# Mutating a nanobody against an Actinomadura acyl carrier protein

The target is an acyl carrier protein from Actinomadura.

Target sequence: MTQPTGSTAQLDDEELRGLVAEALELPVADVTDKAEFVEELGVDSLMIMEIMVRVEQRYDVQVEDEEFADVRTFSHVRTLLADKLAAAR

Starting nanobody binder, numbered sequentially along the chain: QVQLQESGGGLVQPGGSLRLSCAASGDIFSIDVIGWYRQSPGKQRELVATISISGNTLHVYSVKGRFTISRENAKNAWYLQMNSLKPEDTGVYYCHAVDKDLRRSWGQGTQVTVSS

Folding the sequences together gives this model.
């Protein structure tokens, strides 16, 4: 499902994807929206922690314990971050 | 399901060393990652170091080379060796665990104060 929003939403997605890929030490092309971090990309809990720490630092947000437990794909990271940024305003 | 208890905090001079301990009980076989966060007054908690059940580690850049996280496999105990301590290391240090379902558990915290 494509996002209907303007170019800012597109730029934020790919910047975020780059941050995630860097944390995972994987090519950006491997970090697709629906690729399962654990089952498909071989990511462990330590790497999930690194993603979320980098997201918290880069975007000045705090991830709740319940939200952390739901992070399984890039789409989950994007949605969580989008919700956090919307609530901050 | 997992209970964590920290110990080893205290007052130390700059350049000194401390060793923090974390003892885990309860559903300890579900633990994937154990680590340490710290919180200075007026700031958010920040990750210090973690170690996975496979032994892989992650250190925050500001502590890399000074702190070492380790695991005592037979005792369900984890340690943070803190060397070359600086005043900016002052804060409450929390033991932290992540299980196989990505659920986080936190200890009560132990105070570390680095002061002349």
């Amino acid at each position: 499902m494509t996002q209907p929003t303007g170019s800012t939403a597109q730029l934020d997605d790919e910047e975020l994807r780059g941050l995630v890929a860097e944390a995972l030490e994987l090519p950006v092309a491997d970090v697709t929206d629906k690729a399962e971090f654990v089952e498909e990309l071989g990511v462990d809990s330590l790497m999930i922690m690194e993603i979320m720490v980098r997201v918290e630092q880069r975007y000045d947000v705090q991830v709740e314990d319940e939200e952390f437990a739901d992070v399984r794909t890039f789409s989950h990271v994007r949605t969580l971050l989008a919700d956090k940024l919307a609530a901050a305003r | 399901q997992v209970q964590l208890q920290e110990s080893g905090g205290g007052l130390v001079q700059p350049g000194g060393s401390l060793r923090l301990s974390c003892a885990a009980s309860g559903d300890i076989f579900s633990i994937d990652v154990i680590g340490w966060y710290r919180q200075s007054p007026g700031k958010q908690r920040e990750l210090v170091a973690t170690i996975s059940i496979s032994g892989n580690t992650l250190h925050v850049y500001s502590v890399k080379g000074r702190f070492t996280i380790s695991r005592e496999n037979a005792k369900n105990a984890w340690y943070l060796q803190m060397n070359s301590l600086k005043p900016e290391d002052t804060g409450v240090y929390y033991c932290h665990a992540v299980d196989k379902d990505l659920r986080r558990s936190w200890g009560q915290g132990t105070q570390v104060t680095v002061s002349s």

Every structure and every effect on binding described here comes from computation, not from experiment.

## N56->H/L102->Y

Suppose N56->H/L102->Y is introduced into the starting binder, the first template. What happens to its binding?

It is predicted to weaken sharply, and no reliable complex emerges. In the template, CDR2 residue N56 only grazes the target's D44 and L46, while L102 in CDR3 rests against the target's S45, I48, F68 and A69. Tyrosine's polar tip may suit that largely nonpolar patch poorly, but either mutation could be responsible.

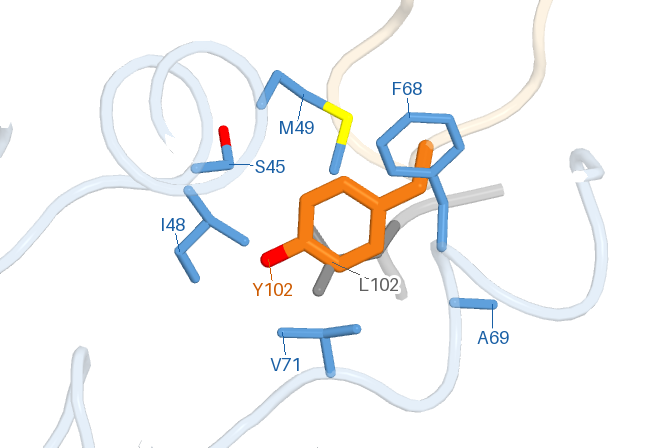
L102->Y near target S45, I48, F68 and A69, with the old side chain gray, the new one orange and target residues blue. Only one of the repeated predictions is pictured each time, with dashes for its possible hydrogen bonds; some don't hold up in repeat predictions, and the text doesn't count them.

## H59->K/D101->Y

Is predicted binding lower or higher after H59->K/D101->Y?

Higher, so this mutant becomes the template. H59 in CDR2 has no lasting contact, whereas the longer, positively charged lysine forms a salt bridge with the target's E50. Binder Y61 gains a hydrogen bond to the same glutamate, and binder T50 and T57 settle against target L46, though binder Q44 leaves target Q62. In CDR3, Y101 only brushes the target's A69, as the aspartate does. The charge pairing is an attractive explanation, but removing an acidic residue near an acidic target could also help.

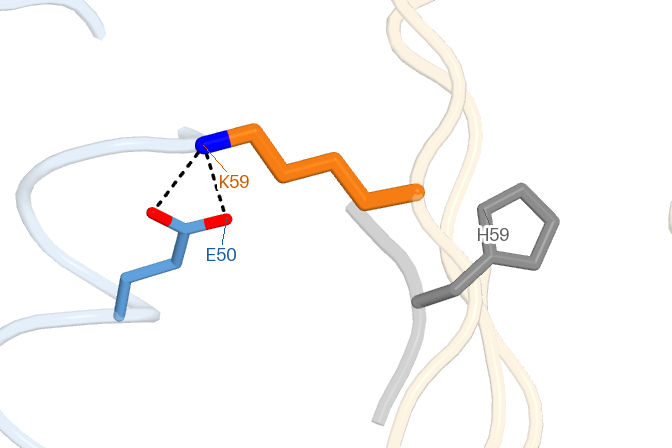
H59->K beside target E50.

## V33->I/R104->P

True or false: the V33->I/R104->P mutant is predicted to bind less tightly than the template.

True, and by a wide margin, with no credible bound structure. V33 in CDR1 lies against the target's S45, L46 and M49, where isoleucine needs slightly more room. R104 in CDR3 forms a salt bridge with target D65, hydrogen-bonds to the backbone of target V63 and leans on target F68. Proline can supply neither polar interaction and constrains the loop, making it the likelier culprit.

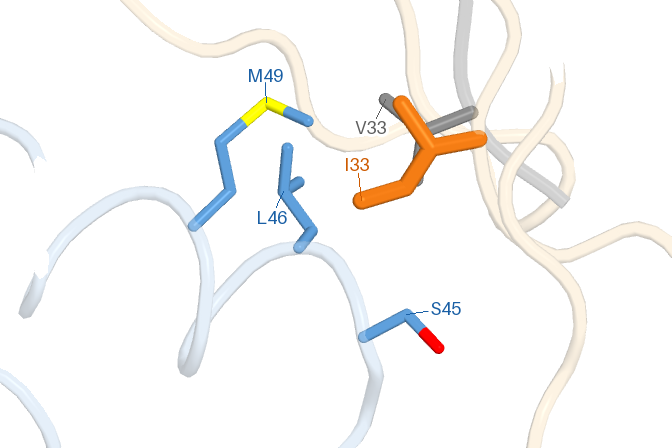
V33->I beside target S45, L46 and M49.

## L102->V/R104->F

Suppose the template receives L102->V/R104->F. How does its binding respond?

It is expected to fall steeply, and the binder finds no convincing placement. Valine has less reach than leucine toward the target's I48 and F68. Phenylalanine offers a nonpolar ring where arginine pairs with the target's D65. Both CDR3 mutations plausibly cost something, though their shares cannot be separated.

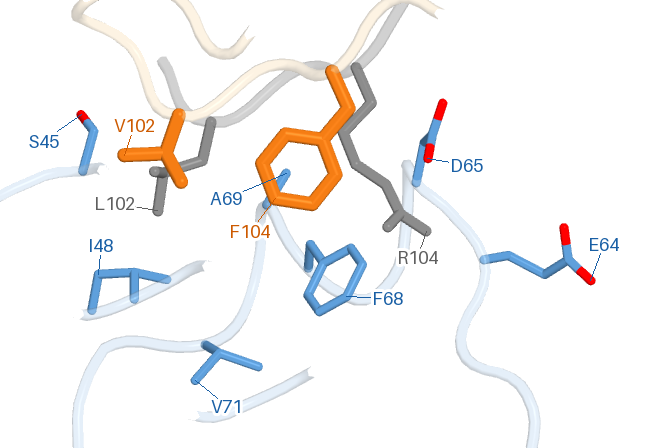
R104->F and L102->V near target S45, I48, D65 and F68.

## L102->H/R104->Q

Does L102->H/R104->Q lower or raise the modelled binding?

It lowers it greatly, again leaving no trustworthy complex. Histidine brings polarity to the leucine's greasy site by target I48 and F68. Glutamine can donate hydrogen bonds, but it is shorter than arginine and has no charge to match target D65. Either change could account for the loss.

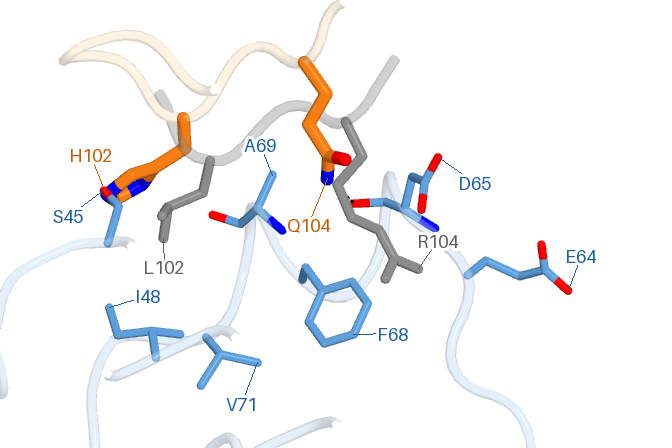
L102->H and R104->Q near target S45, I48, D65 and F68.

## L102->W

True or false: the L102->W mutant has weaker predicted binding than the template.

False; it is predicted to bind more tightly and becomes the new template. Tryptophan keeps leucine's contacts with target S45, I48 and F68, gives up A69, and extends to V38, V43 and R72. It also hydrogen-bonds to target S45. Its broad ring system apparently covers more of this patch while its NH finds a polar partner. The gain comes even though binder T57 and K59 stop resting against target L46 and E50, respectively.

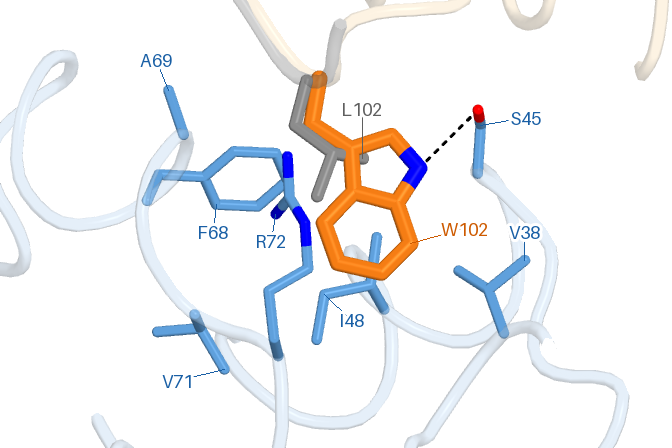
L102->W among target V38, S45, I48, F68 and R72.

## K59->H/W102->F

What happens to binding if K59->H/W102->F is introduced?

The prediction is a large drop, with no dependable bound arrangement. K59 has no stable contact in this template's model, which directs suspicion toward position 102. Phenylalanine is aromatic, but it is smaller than tryptophan and cannot hydrogen-bond to the target's S45. An aromatic ring alone may be insufficient, although the return to H59 clouds that inference.

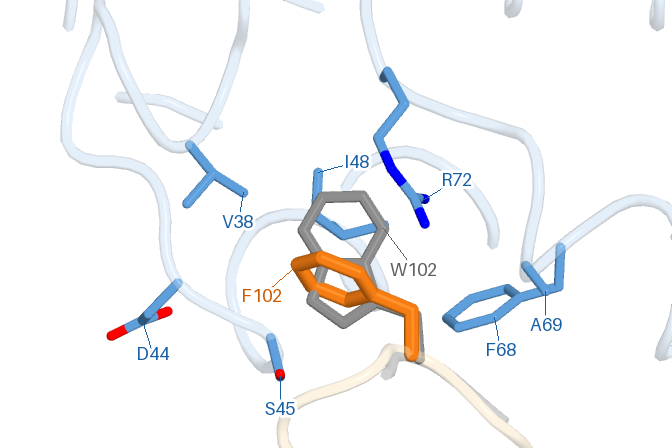
W102->F among target V38, S45, I48, F68 and R72.

## N56->G/T57->D

Is computed binding lower or higher after N56->G/T57->D?

Higher, and both mutations pass into the template. Neither CDR2 position holds a steady contact with the target before or after, so their contacts do not explain the gain. Glycine permits backbone angles that most residues disfavor, and the pair may help the loop adopt a suitable shape.

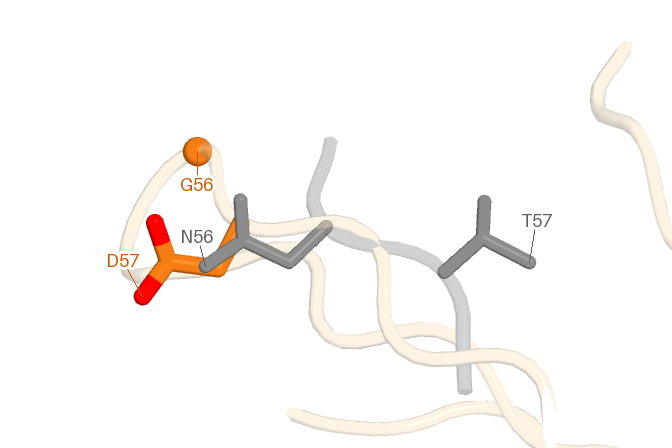
T57->D and N56->G, with the old binder laid onto the new pose and no target residue close enough to draw.

## K59->G/D99->N

True or false: K59->G/D99->N is predicted to loosen binding relative to the template.

False; predicted binding is roughly equal, and the template is retained. In the current model, K59 touches target L46 and again forms a salt bridge with target E50. Glycine loses both, and binder Q44 loses its hydrogen bond to the backbone of target V61. In CDR3, N99 skims the target's S45 just as D99 does. The salt bridge therefore seems dispensable, unless removing the negative charge at 99 offsets its loss.

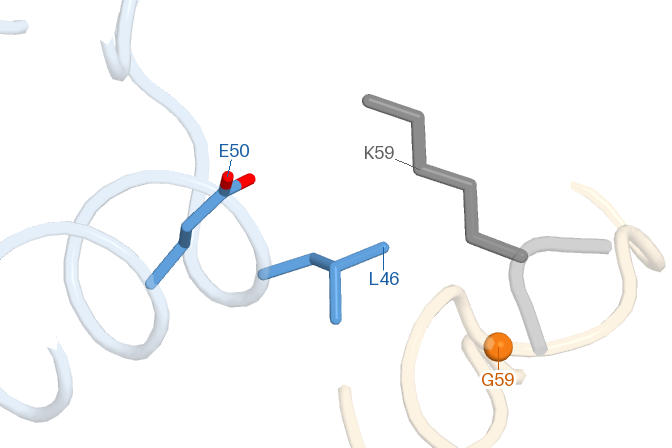
K59->G beside target L46 and E50.

## R104->I

Suppose R104->I is made on its own. What becomes of binding?

It is predicted to be much weaker. Isoleucine still sits against the target's D65 and F68, but the salt bridge to D65 and the hydrogen bond to the V63 backbone are gone. Binder W102 also loses touch with target V43. This single mutation suggests that occupying the site is not enough, and that arginine's charged, hydrogen-bonding tip is what matters.

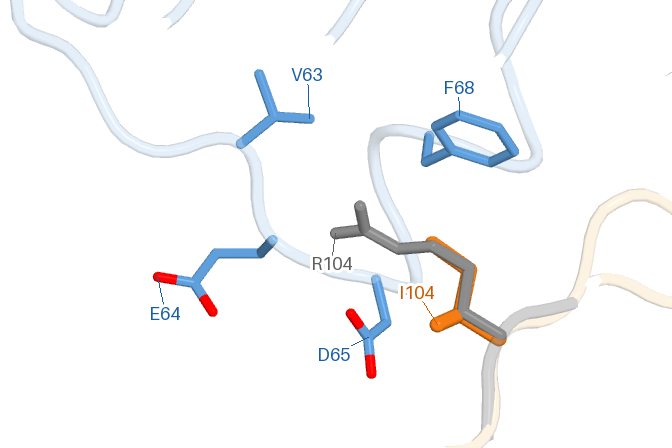
R104->I near target V63, E64, D65 and F68.

## R104->H

Is expected binding lower or higher with R104->H?

Far lower, and the complex cannot be modelled with confidence. Histidine can donate a hydrogen bond, but it is short and mostly uncharged at neutral pH. It probably cannot engage target D65 and the V63 backbone together. Every replacement so far at 104 lacks arginine's combination of reach and positive charge.

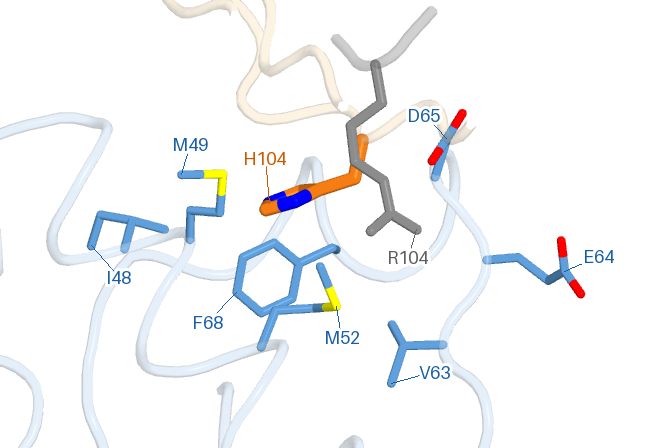
R104->H near target V63, E64, D65 and F68.

## V98->F

True or false: the V98->F mutant binds less tightly than the template in the model.

True, its predicted binding is weaker, so valine stays. V98 in CDR3 touches only the target's F68, whereas phenylalanine lies against target S45, I48, M49 and M52. Its neighbors rearrange: binder R103 meets target E66, and binder R104 gains contact with target M52 and a salt bridge to E56. Meanwhile, binder W102 loses target V43 and F68, and binder Q44 loses its bond to the target's V61 backbone. The bulky ring seems to buy new contacts at the expense of better ones.

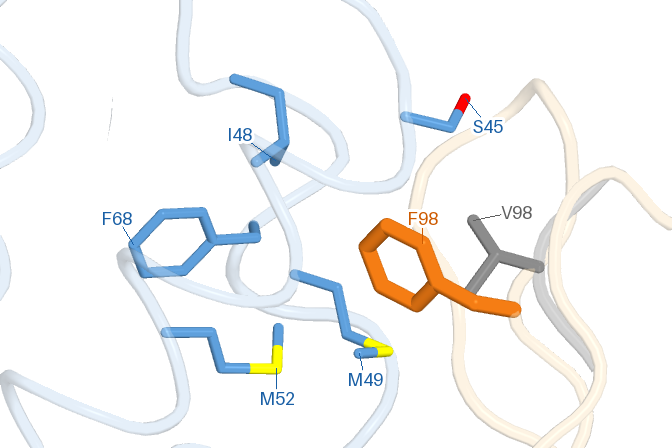
V98->F among target S45, I48, M49, M52 and F68.

## Y101->L/R104->T

If the template takes on Y101->L/R104->T, how does binding change?

It is computed to deteriorate badly, with no well-defined complex. Y101 makes only glancing contact with the target's A69 and R72. Threonine at 104 is short and neutral, a poor substitute for the arginine that pairs with target D65. The single mutations at 104 suggest that this could explain the whole drop, leaving the effect of L101 unknown.

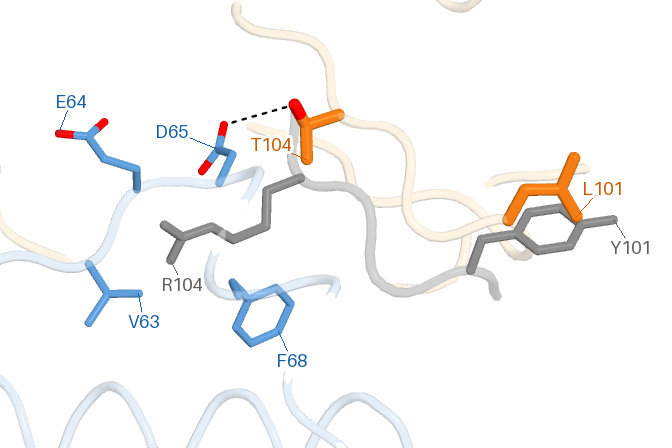
R104->T and Y101->L, shown with target V63, E64, D65 and F68.

## D99->G

Does D99->G leave predicted binding lower or higher?

Much lower, and no reliable binding geometry is found. D99 hardly meets the target, only skimming S45, so direct contacts do not account for this. The similarly shaped asparagine is tolerated in K59->G/D99->N, which argues against a need for the charge. Glycine may instead make CDR3 too flexible to hold W102 and R104 in place.

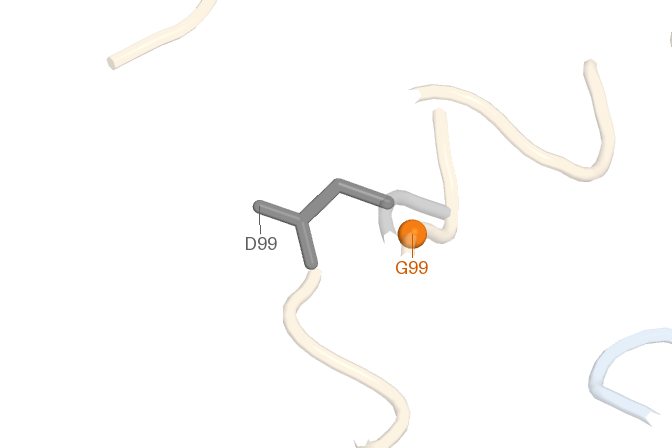
D99->G, with no target residue close enough to draw.

## S52->G

True or false: S52->G weakens the predicted binding.

False; it is essentially unchanged, and the template keeps its serine. This CDR2 position makes only marginal contact with the target's L46 with either residue. The hydroxyl appears to contribute little, and this part of the loop tolerates glycine.

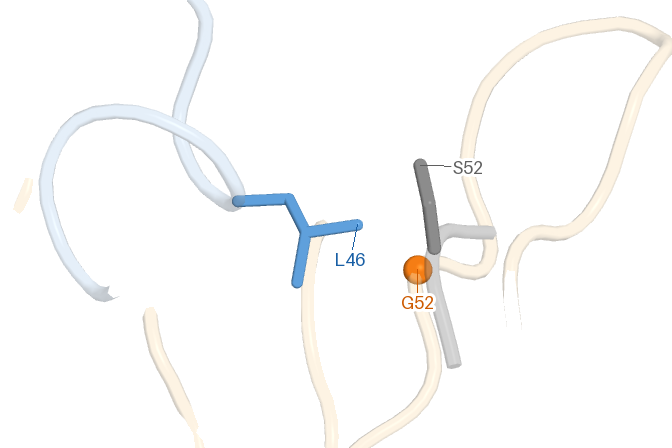
S52->G near target L46.

## H96->Y

Suppose H96->Y is introduced. What is the effect on binding?

It is expected to weaken greatly. At the base of CDR3, both histidine and tyrosine rest on the target's M49. With tyrosine, however, binder V33 loses its contact with that methionine, and binder R104 no longer nestles against target D65. The larger ring may crowd the site and push its neighbors out of position.

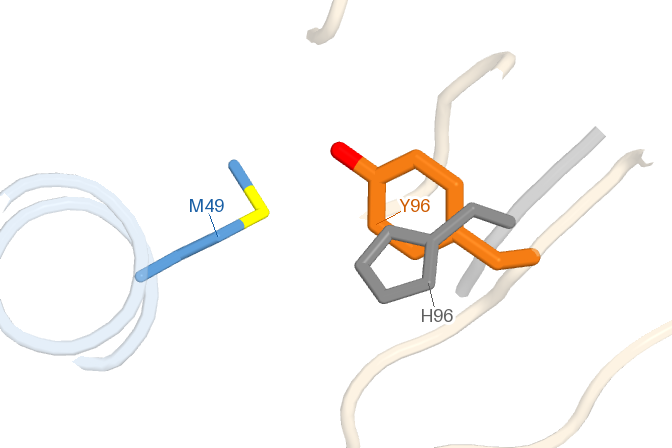
H96->Y beside target M49.

## The resulting design

The best design carries N56->G/T57->D/H59->K/D101->Y/L102->W. Its predicted binding is far better than that of the starting binder, and its modelled interface is moderately confident.

Final sequence: QVQLQESGGGLVQPGGSLRLSCAASGDIFSIDVIGWYRQSPGKQRELVATISISGGDLKVYSVKGRFTISRENAKNAWYLQMNSLKPEDTGVYYCHAVDKYWRRSWGQGTQVTVSS

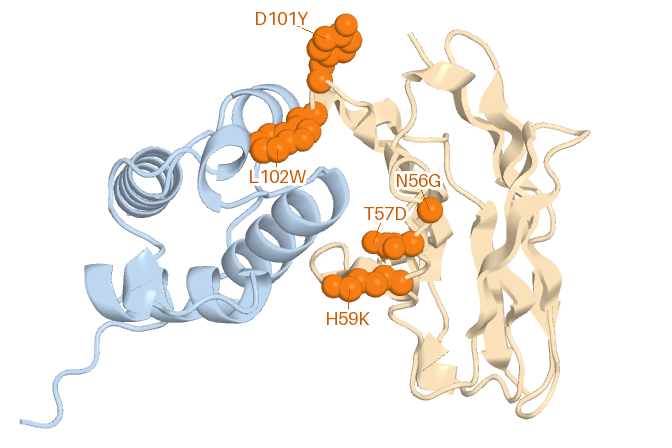
The final complex, with the target pale blue, the binder pale orange and side chains that differ from the start as orange spheres.

## What this target wants from a binder

The predictions favor two anchors in CDR3. Tryptophan at binder position 102 covers the patch around target V38, V43, I48 and F68 and hydrogen-bonds to S45. Arginine at 104 provides a long, positively charged side chain for target D65 and the V63 backbone.

Around the target's helical L46, M49 and V53, the favored design places mostly nonpolar or aromatic side chains: binder V33, Y37, L47, T50 and H96. Polar contacts ring this core, with binder D32 bonding to target S45, W106 to target D65, Q44 to the target backbone at E56 and V61, and Y61 and K59 to target E50. That lysine may be optional. The binder's G56/D57 pair is also favored, though it has no steady contact with the target.

The predictions argue against shorter or neutral residues at binder position 104, larger rings at 96 or 98, and glycine at 99. They favor new contacts that leave the two anchors undisturbed.